# Mutating a nanobody against an Oscillospiraceae helix-turn-helix protein

The target is a helix-turn-helix protein from Oscillospiraceae: MRAYLVELRKKHDLSQQDVADYVGISRQYYNAIENGIRQKKMDVTLITKFADLFKTSLQRICDAESEWQDENQ

The starting nanobody, numbered sequentially along its chain: QVQLQESGGGLVQPGGSLRLSCAASGSSIRISMMGWYRQPPGKQREWVATIFRNGYTNYADSVKGRFAISRDNAKNTVYLQMNDLKPEDTAVYYCNASRGGVHSWGQGTQVTVSS

Structure prediction before any mutation:
């Protein structure tokens, strides 16, 4: 599970559907991303949209994703 | 399917203000995300602002501090307050609404900023 995405989403009181609508994907596909099932190599465009949506730096998203990938190979 | 109706466009002098409105209609439809896009003359449509049902907002850098998006969930209506208007804000402004990944577009309202 990508806990950093869940924490960022909940910090802004957004549903999975809200995030999915913003980035232009289905809610089911976003749920799979959060659970670590999809985007095991995350697209740069998604990283950029998450940083924009959650009003945080690209570096912080990239650092969190790198930590997740180190833990999940 | 959601139907969107924009209003409030017009001609305004530089430094002036306009308020756009967009009413969404459709039986029993809860809209999660609403927003505004614009198409300047001879250019591609570009994102302006987004508002979620809970009131969370995000803005394009070119309009931050000048434009304010708001919504009335009971009326399924989104507003765009545009202040300190500049000639580069001249465009057709389009309302957008999303539910379940399905986007609906309005027909657009013209905003012209000219002395």
């Amino acid at each position: 599970m990508r806990a950093y995405l869940v924490e960022l989403r909940k910090k802004h009181d957004l549903s999975q559907q809200d995030v999915a609508d913003y980035v232009g994907i289905s809610r089911q596909y976003y749920n799979a991303i959060e659970n670590g099932i999809r985007q095991k190599k995350m697209d740069v465009t998604l990283i950029t949209k998450f940083a924009d949506l959650f009003k945080t730096s690209l570096q912080r998203i990239c650092d969190a994703e790198s930590e997740w990938q180190d833990e999940n190979q | 399917q959601v139907q969107l109706q924009e209003s409030g466009g017009g001609l305004v002098q530089p430094g002036g203000s306009l308020r756009l409105s967009c009413a969404a209609s459709g039986s029993s439809i809860r809209i999660s995300m609403m927003g505004w896009y614009r198409q300047p003359p001879g250019k591609q449509r570009e994102w302006v602002a987004t508002i979620f049902r809970n009131g969370y907002t995000n803005y394009a850098d070119s309009v931050k501090g000048r434009f304010a998006i708001s919504r009335d969930n009971a009326k399924n209506t989104v507003y765009l307050q545009m202040n300190d208007l500049k000639p580069e804000d001249t465009a057709v402004y389009y309302c957008n609404a999303s539910r379940g990944g399905v986007h609906s577009w309005g027909q657009g309202t013209q905003v012209t900023v000219s002395s």

All structures and effects described here come from prediction, so real binding may differ.

1. What happens when the nanobody takes F to N at position 52, N to Y at 58, S to Y at 98 and H to K at 103? Computed binding goes down sharply, and no reliable complex emerges. In the parent, the best design so far, F52 of CDR2 rests on target L14, D18, Y22 and L53, a largely hydrophobic patch that asparagine would probably cover poorly. The other mutations may share the blame.

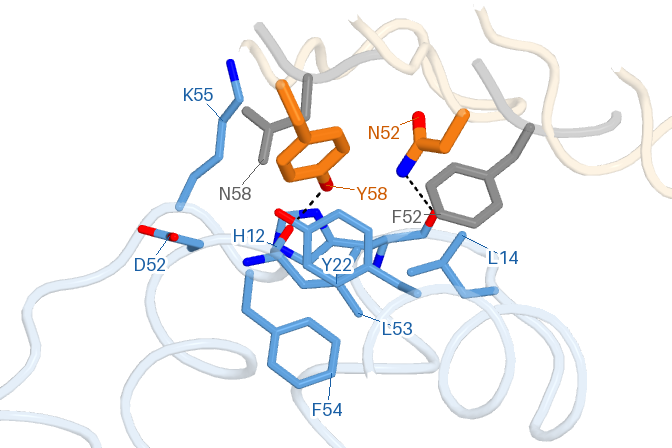
N to Y at 58 and F to N at 52 near target L14, Y22 and L53, with old side chains gray, new ones orange and target residues blue. Only one of the repeated predictions is pictured each time, with dashes for its possible hydrogen bonds; the text goes by what most predictions agree on, which may be fewer bonds.

2. How does CDR2 respond to Y to N at position 56 with N to H at 58? The variant is a much poorer predicted binder, with no dependable placement. The parent's Y56 lies against target H12, L14 and K55 and hydrogen-bonds to the L53 backbone, while its N58 bonds to target Y22 and the D52 backbone. Both sets of contacts are put at risk.

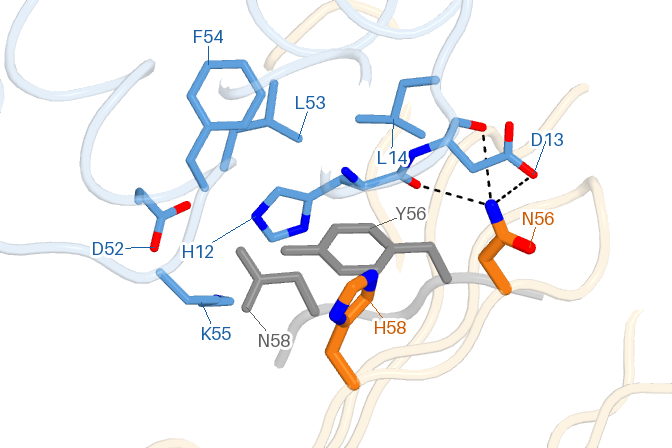
Y to N at 56 and N to H at 58, with target H12, L14, D52 and L53.

3. What about F to W at position 52, N to P at 54, T to F at 57 and S to A at 98? Computed binding falls steeply, and the binder's position becomes uncertain. The parent's N54 hydrogen-bonds to the backbone of target H12 and D13. Proline cannot donate such bonds and tryptophan may crowd the site of F52, though neither is tested alone.

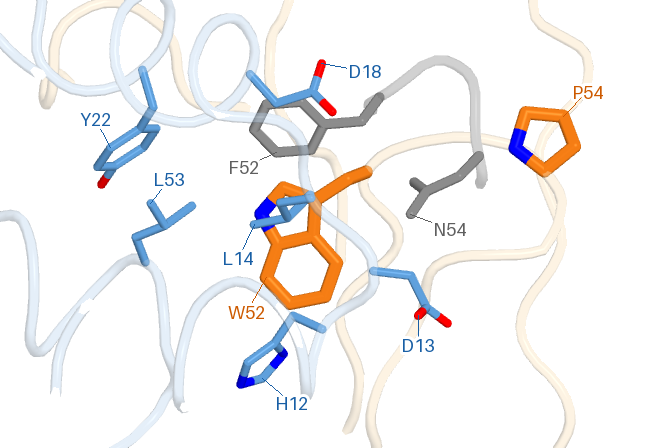
F to W at 52 and N to P at 54, with target H12, D13, L14 and Y22.

4. Does M to F at position 33 help, together with N to V at 58? The result is a far poorer predicted binder that cannot be placed with confidence. In CDR1, the parent's flexible M33 fits against target D21 and Y22, where a rigid ring may be awkward. This pairing cannot tell us what valine does by itself.

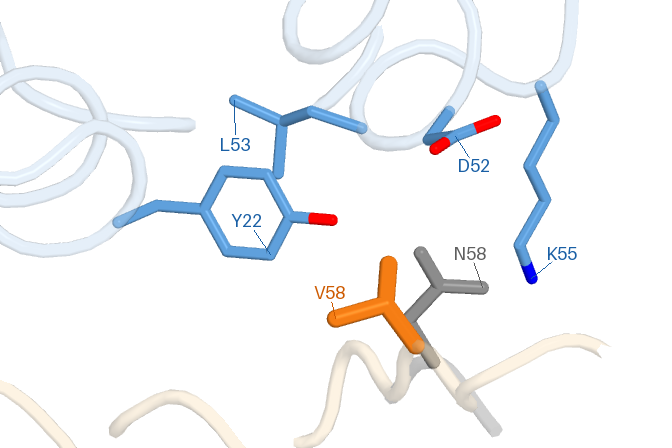
N to V at 58, with target Y22, D52, L53 and K55.

5. Suppose we try T to V at position 57 and G to I at 101? Computed binding goes down. V57 keeps the hydrogen bond to target K55, which uses the binder's backbone. In CDR3, I101 touches target I25 but gives up the backbone bond that glycine made to D21, plausibly a poor trade.

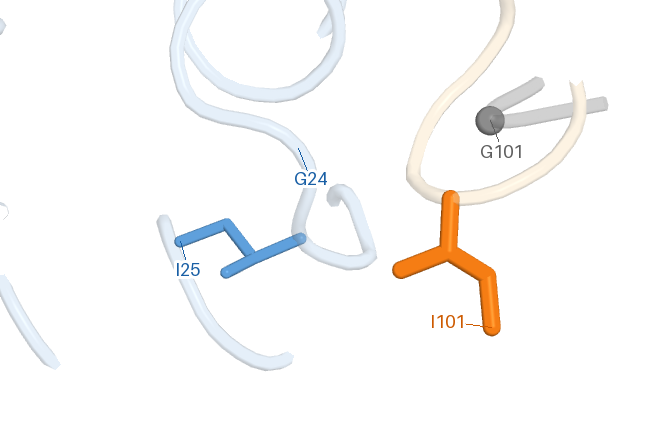
G to I at 101 near target G24 and I25, with the old binder laid onto the new pose.

6. What comes of N to V at position 58 with S to A at 98? This is a much better predicted binder, and it becomes the parent. V58 exchanges asparagine's hydrogen bonds for packing against target L53. A98 loses serine's bond to target D21 but still touches it, and the binder's H103 now settles against D21 too. Small nonpolar groups may suit these spots because burying them costs little in lost bonds to water. Each mutation appeared earlier in a poorer variant, so its companions matter.

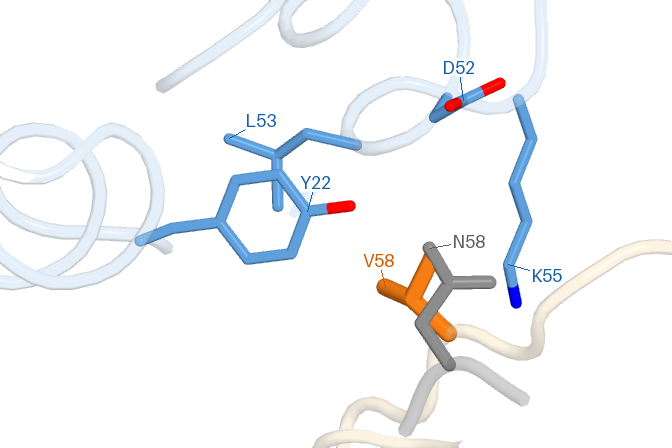
N to V at 58, shown beside target Y22, D52, L53 and K55.

7. Is anything gained from M to I at position 33 and N to K at 54? No, computed binding drops a long way. K54 forms a salt bridge with target D13, but the bonds to the H12 and D13 backbone disappear. I33 loses target Y22, and the binder's A98 and H103 no longer pack against D21. An attractive charge pair apparently cannot repay these losses.

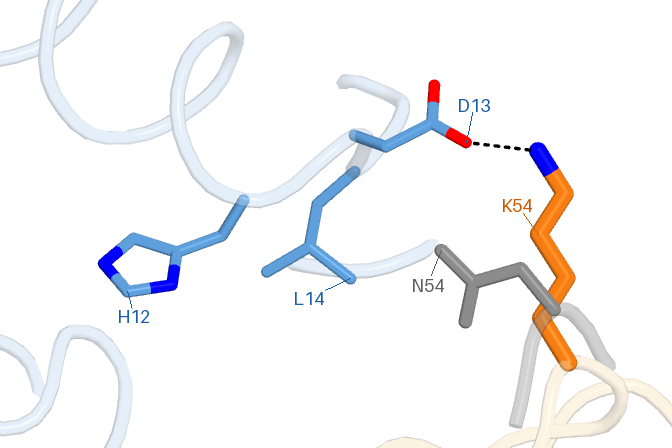
N to K at 54, with target H12, D13 and L14.

8. How do N to H at position 54 and G to H at 101 fare? They make a far poorer predicted binder. H54 keeps the bond to the backbone of target D13 but not H12. H101 only grazes target Q17, I25 and S26. Its backbone bond to D21 is gone, as is the packing of the binder's A98 and H103 there, suggesting that CDR3 has been dislodged.

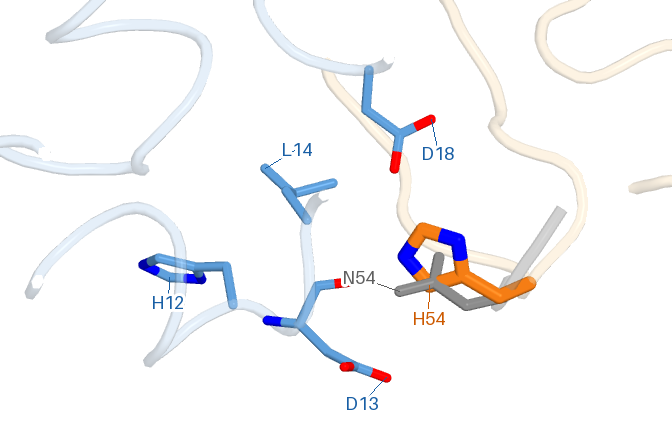
N to H at 54, with target H12, D13, L14 and D18.

9. And N to V at position 54 with H to D at 103? Computed binding goes down heavily, leaving no trustworthy complex. Valine's side chain cannot hydrogen-bond as N54 does. The parent's H103 touches target D21 and bonds to its backbone, so an aspartate there probably brings like charges together.

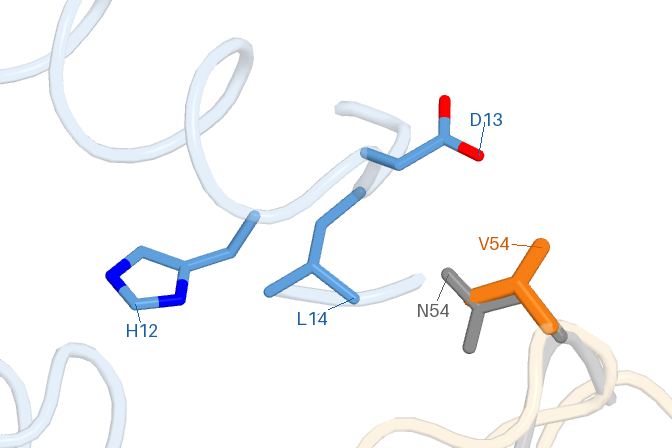
N to V at 54, with target H12, D13 and L14.

10. What follows from F to Y at position 52, T to Y at 57, V to F at 58 and H to K at 103? The variant is a much poorer predicted binder, with an unresolved binding mode. The mutations add a hydroxyl at the largely hydrophobic site of F52 and a ring where V58 meets target L53. Crowding is plausible, but no single cause can be picked out.

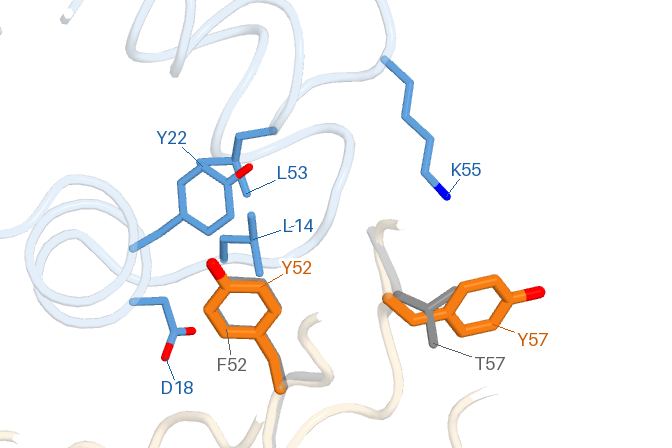
F to Y at 52 and T to Y at 57 near target L14, Y22 and K55, with the variant laid onto the parent's pose.

11. Where does N to V at position 54 lead when paired with Y to D at 56? It leads to a large fall in computed binding and no convincing placement. The parent's Y56 spreads over target H12, L14, L53 and K55, hydrogen-bonding to H12 and the L53 backbone. A short, charged aspartate is unlikely to replace that ring, and the bonding amide of N54 is removed too.

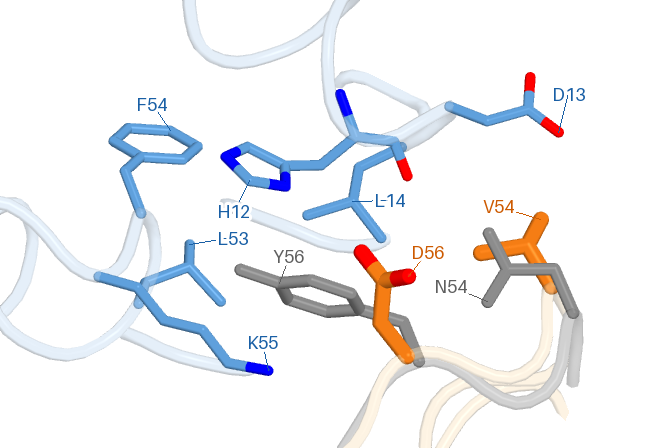
Y to D at 56 and N to V at 54 near target H12, D13 and L53, with the variant laid onto the parent's pose.

12. What do F to V at position 52 and G to Y at 101 do? Computed binding goes far down, and the prediction cannot settle on a complex. Valine is hydrophobic but probably too short to span target L14, D18, Y22 and L53. Tyrosine also adds bulk where glycine's backbone approaches target D21.

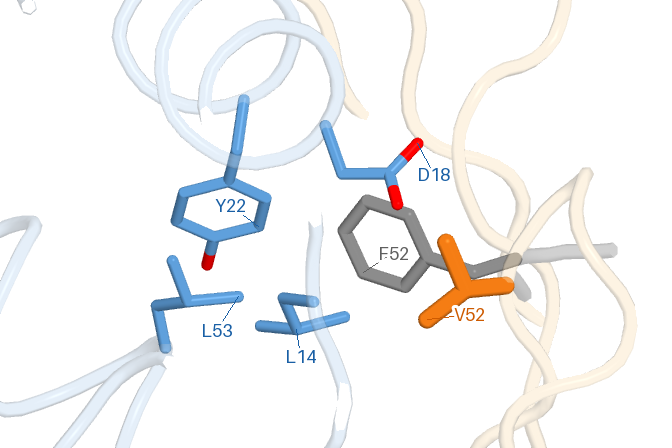
F to V at 52, with target L14, D18, Y22 and L53.

13. What is the effect of S to T at position 32, M to L at 33, R to G at 53 and R to Q at 99? The variant is a better predicted binder and takes over as parent. T32 keeps the hydrogen bond to target D21, and L33 still lies against D21 and Y22. Binder positions 53 and 99 have no lasting target contact before or after. Framework residue W47 gains packing on target D52, while H103 loses its packing on D21. These modest shifts do not clearly explain the gain.

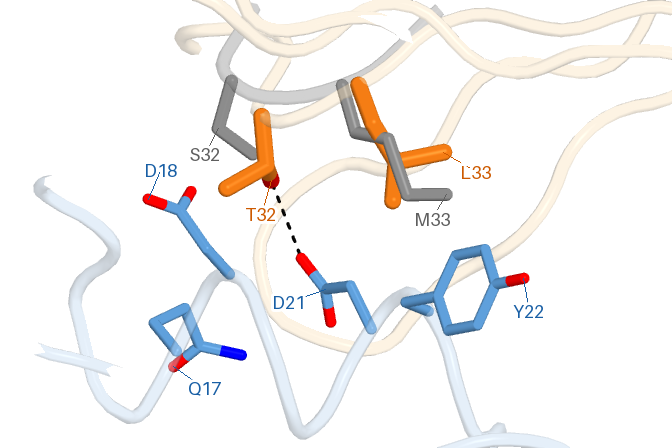
M to L at 33 and S to T at 32, with target Q17, D18, D21 and Y22.

14. How about S to T at position 28, I to F at 29, L to F at 33 and G to D at 100? Computed binding goes down markedly. Positions 28 and 29 still make no steady contact, and F33 still touches target D21 and Y22. However, the binder's W47 and T50 both lose Y22, and W47 also loses target D52. The ring at 33 may shift the binder, and D100 puts an acid near target D21.

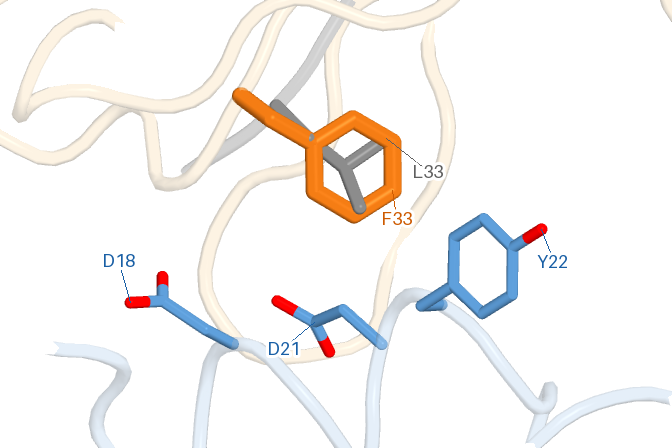
L to F at 33, with target D18, D21 and Y22.

15. What if Y to N at position 56 comes with T to S at 57? We get a far poorer predicted binder. S57 preserves the backbone bond to target K55, but N56 manages only a bond to the H12 backbone, and the binder's W47 loses target D52. The missing tyrosine packing across target H12, L14, L53 and K55 is the likeliest cause.

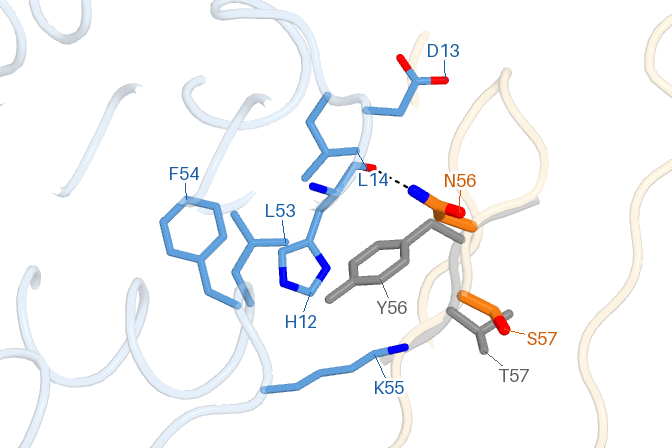
Y to N at 56 and T to S at 57, with target H12, L14, L53 and K55.

16. Do L to Y at position 33 and T to N at 57 change the prediction? Yes, computed binding goes down. Y33 still meets target D21 and Y22, and N57 still bonds to K55. The binder's H103 regains packing on D21, but T32 and G101 lose their bonds to it, and W47 loses target D52. Again, a ring at 33 seems to disturb its neighbours.

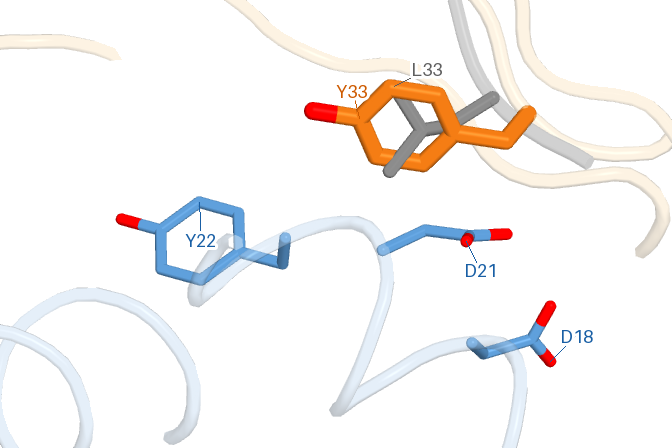
L to Y at 33, with target D18, D21 and Y22.

17. What results from T to S at position 32, L to F at 33, G to R at 53 and G to D at 100? The variant is a much poorer predicted binder, with no reliable docking. S32 and R53 restore starting residues that were compatible with a modelled complex. Suspicion therefore falls on F33 and D100, which bring bulk and negative charge toward target D21, as in variant 14.

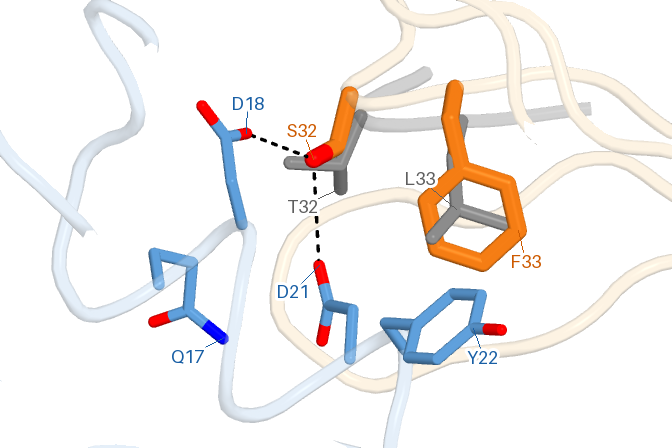
L to F at 33 and T to S at 32, with target Q17, D21 and Y22.

18. How does the parent take L to F at position 33, Y to N at 56, A to P at 98 and G to A at 101? Computed binding goes down steeply, and the arrangement is left in doubt. F33 and N56 have each appeared only in poorer variants. Proline and alanine also restrict the CDR3 backbone beside target D21, so several causes are possible.

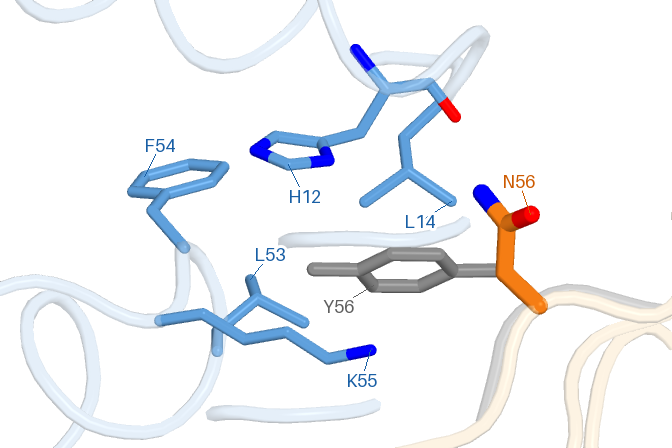
Y to N at 56 near target H12, L14, L53 and K55, with the variant laid onto the parent's pose.

19. What happens with R to G at position 30 and T to I at 57? Computed binding goes up, and both mutations are kept. Position 30 has no steady target contact either way, and I57 retains the backbone bond to target K55. Neighbouring V58 now packs against K55, while G101 loses its bond to target D21. Isoleucine may steady this stretch of CDR2, but the contacts leave the cause open.

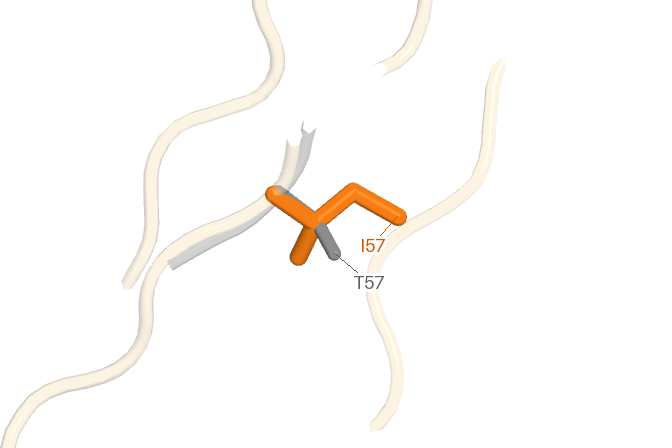
T to I at 57, with no target residue close enough to be drawn.

Variant 19 is the best overall, a far better predicted binder than the start, with a confidently modelled interface. It carries the mutations of variants 6, 13 and 19: QVQLQESGGGLVQPGGSLRLSCAASGSSIGITLMGWYRQPPGKQREWVATIFGNGYIVYADSVKGRFAISRDNAKNTVYLQMNDLKPEDTAVYYCNAAQGGVHSWGQGTQVTVSS

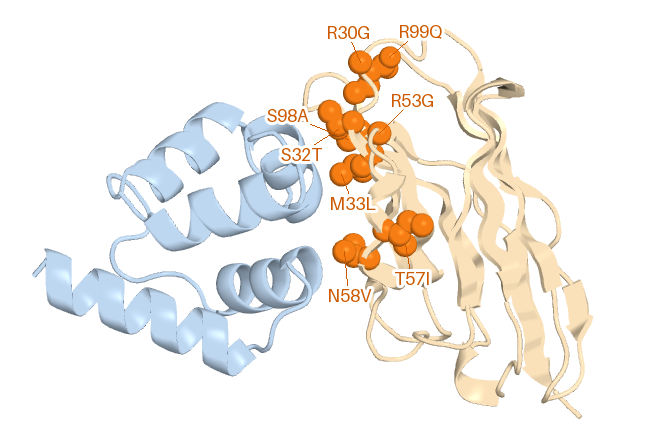
The final complex, with the target pale blue, the binder pale orange and side chains that differ from the start as orange spheres.

What does this target want? The predictions favor a binder whose CDR2 covers the hydrophobic surface formed by target L14, Y22 and L53. That means phenylalanine at binder position 52, tyrosine at 56 for both packing and hydrogen bonds, and a compact valine at 58, with W47 and T50 supporting them at Y22. Asparagine is favored at 54, where it bonds to the backbone of target H12 and D13. Position 57 holds target K55 through its backbone, and the best design has isoleucine there.

Around target D21, the predictions favor threonine or serine at binder position 32 for a hydrogen bond, leucine or methionine at 33, alanine at 98, and histidine at 103 to reach the target backbone. Glycine remains the safest choice at 101, even though its hydrogen bond is absent from the best design.

Since every variant combines mutations, the cautions are inferences too. The predictions argue against aromatic rings at binder position 33, replacing F52, N54 or Y56, adding bulk at 101, and placing acidic side chains at 100 or 103, near target D21.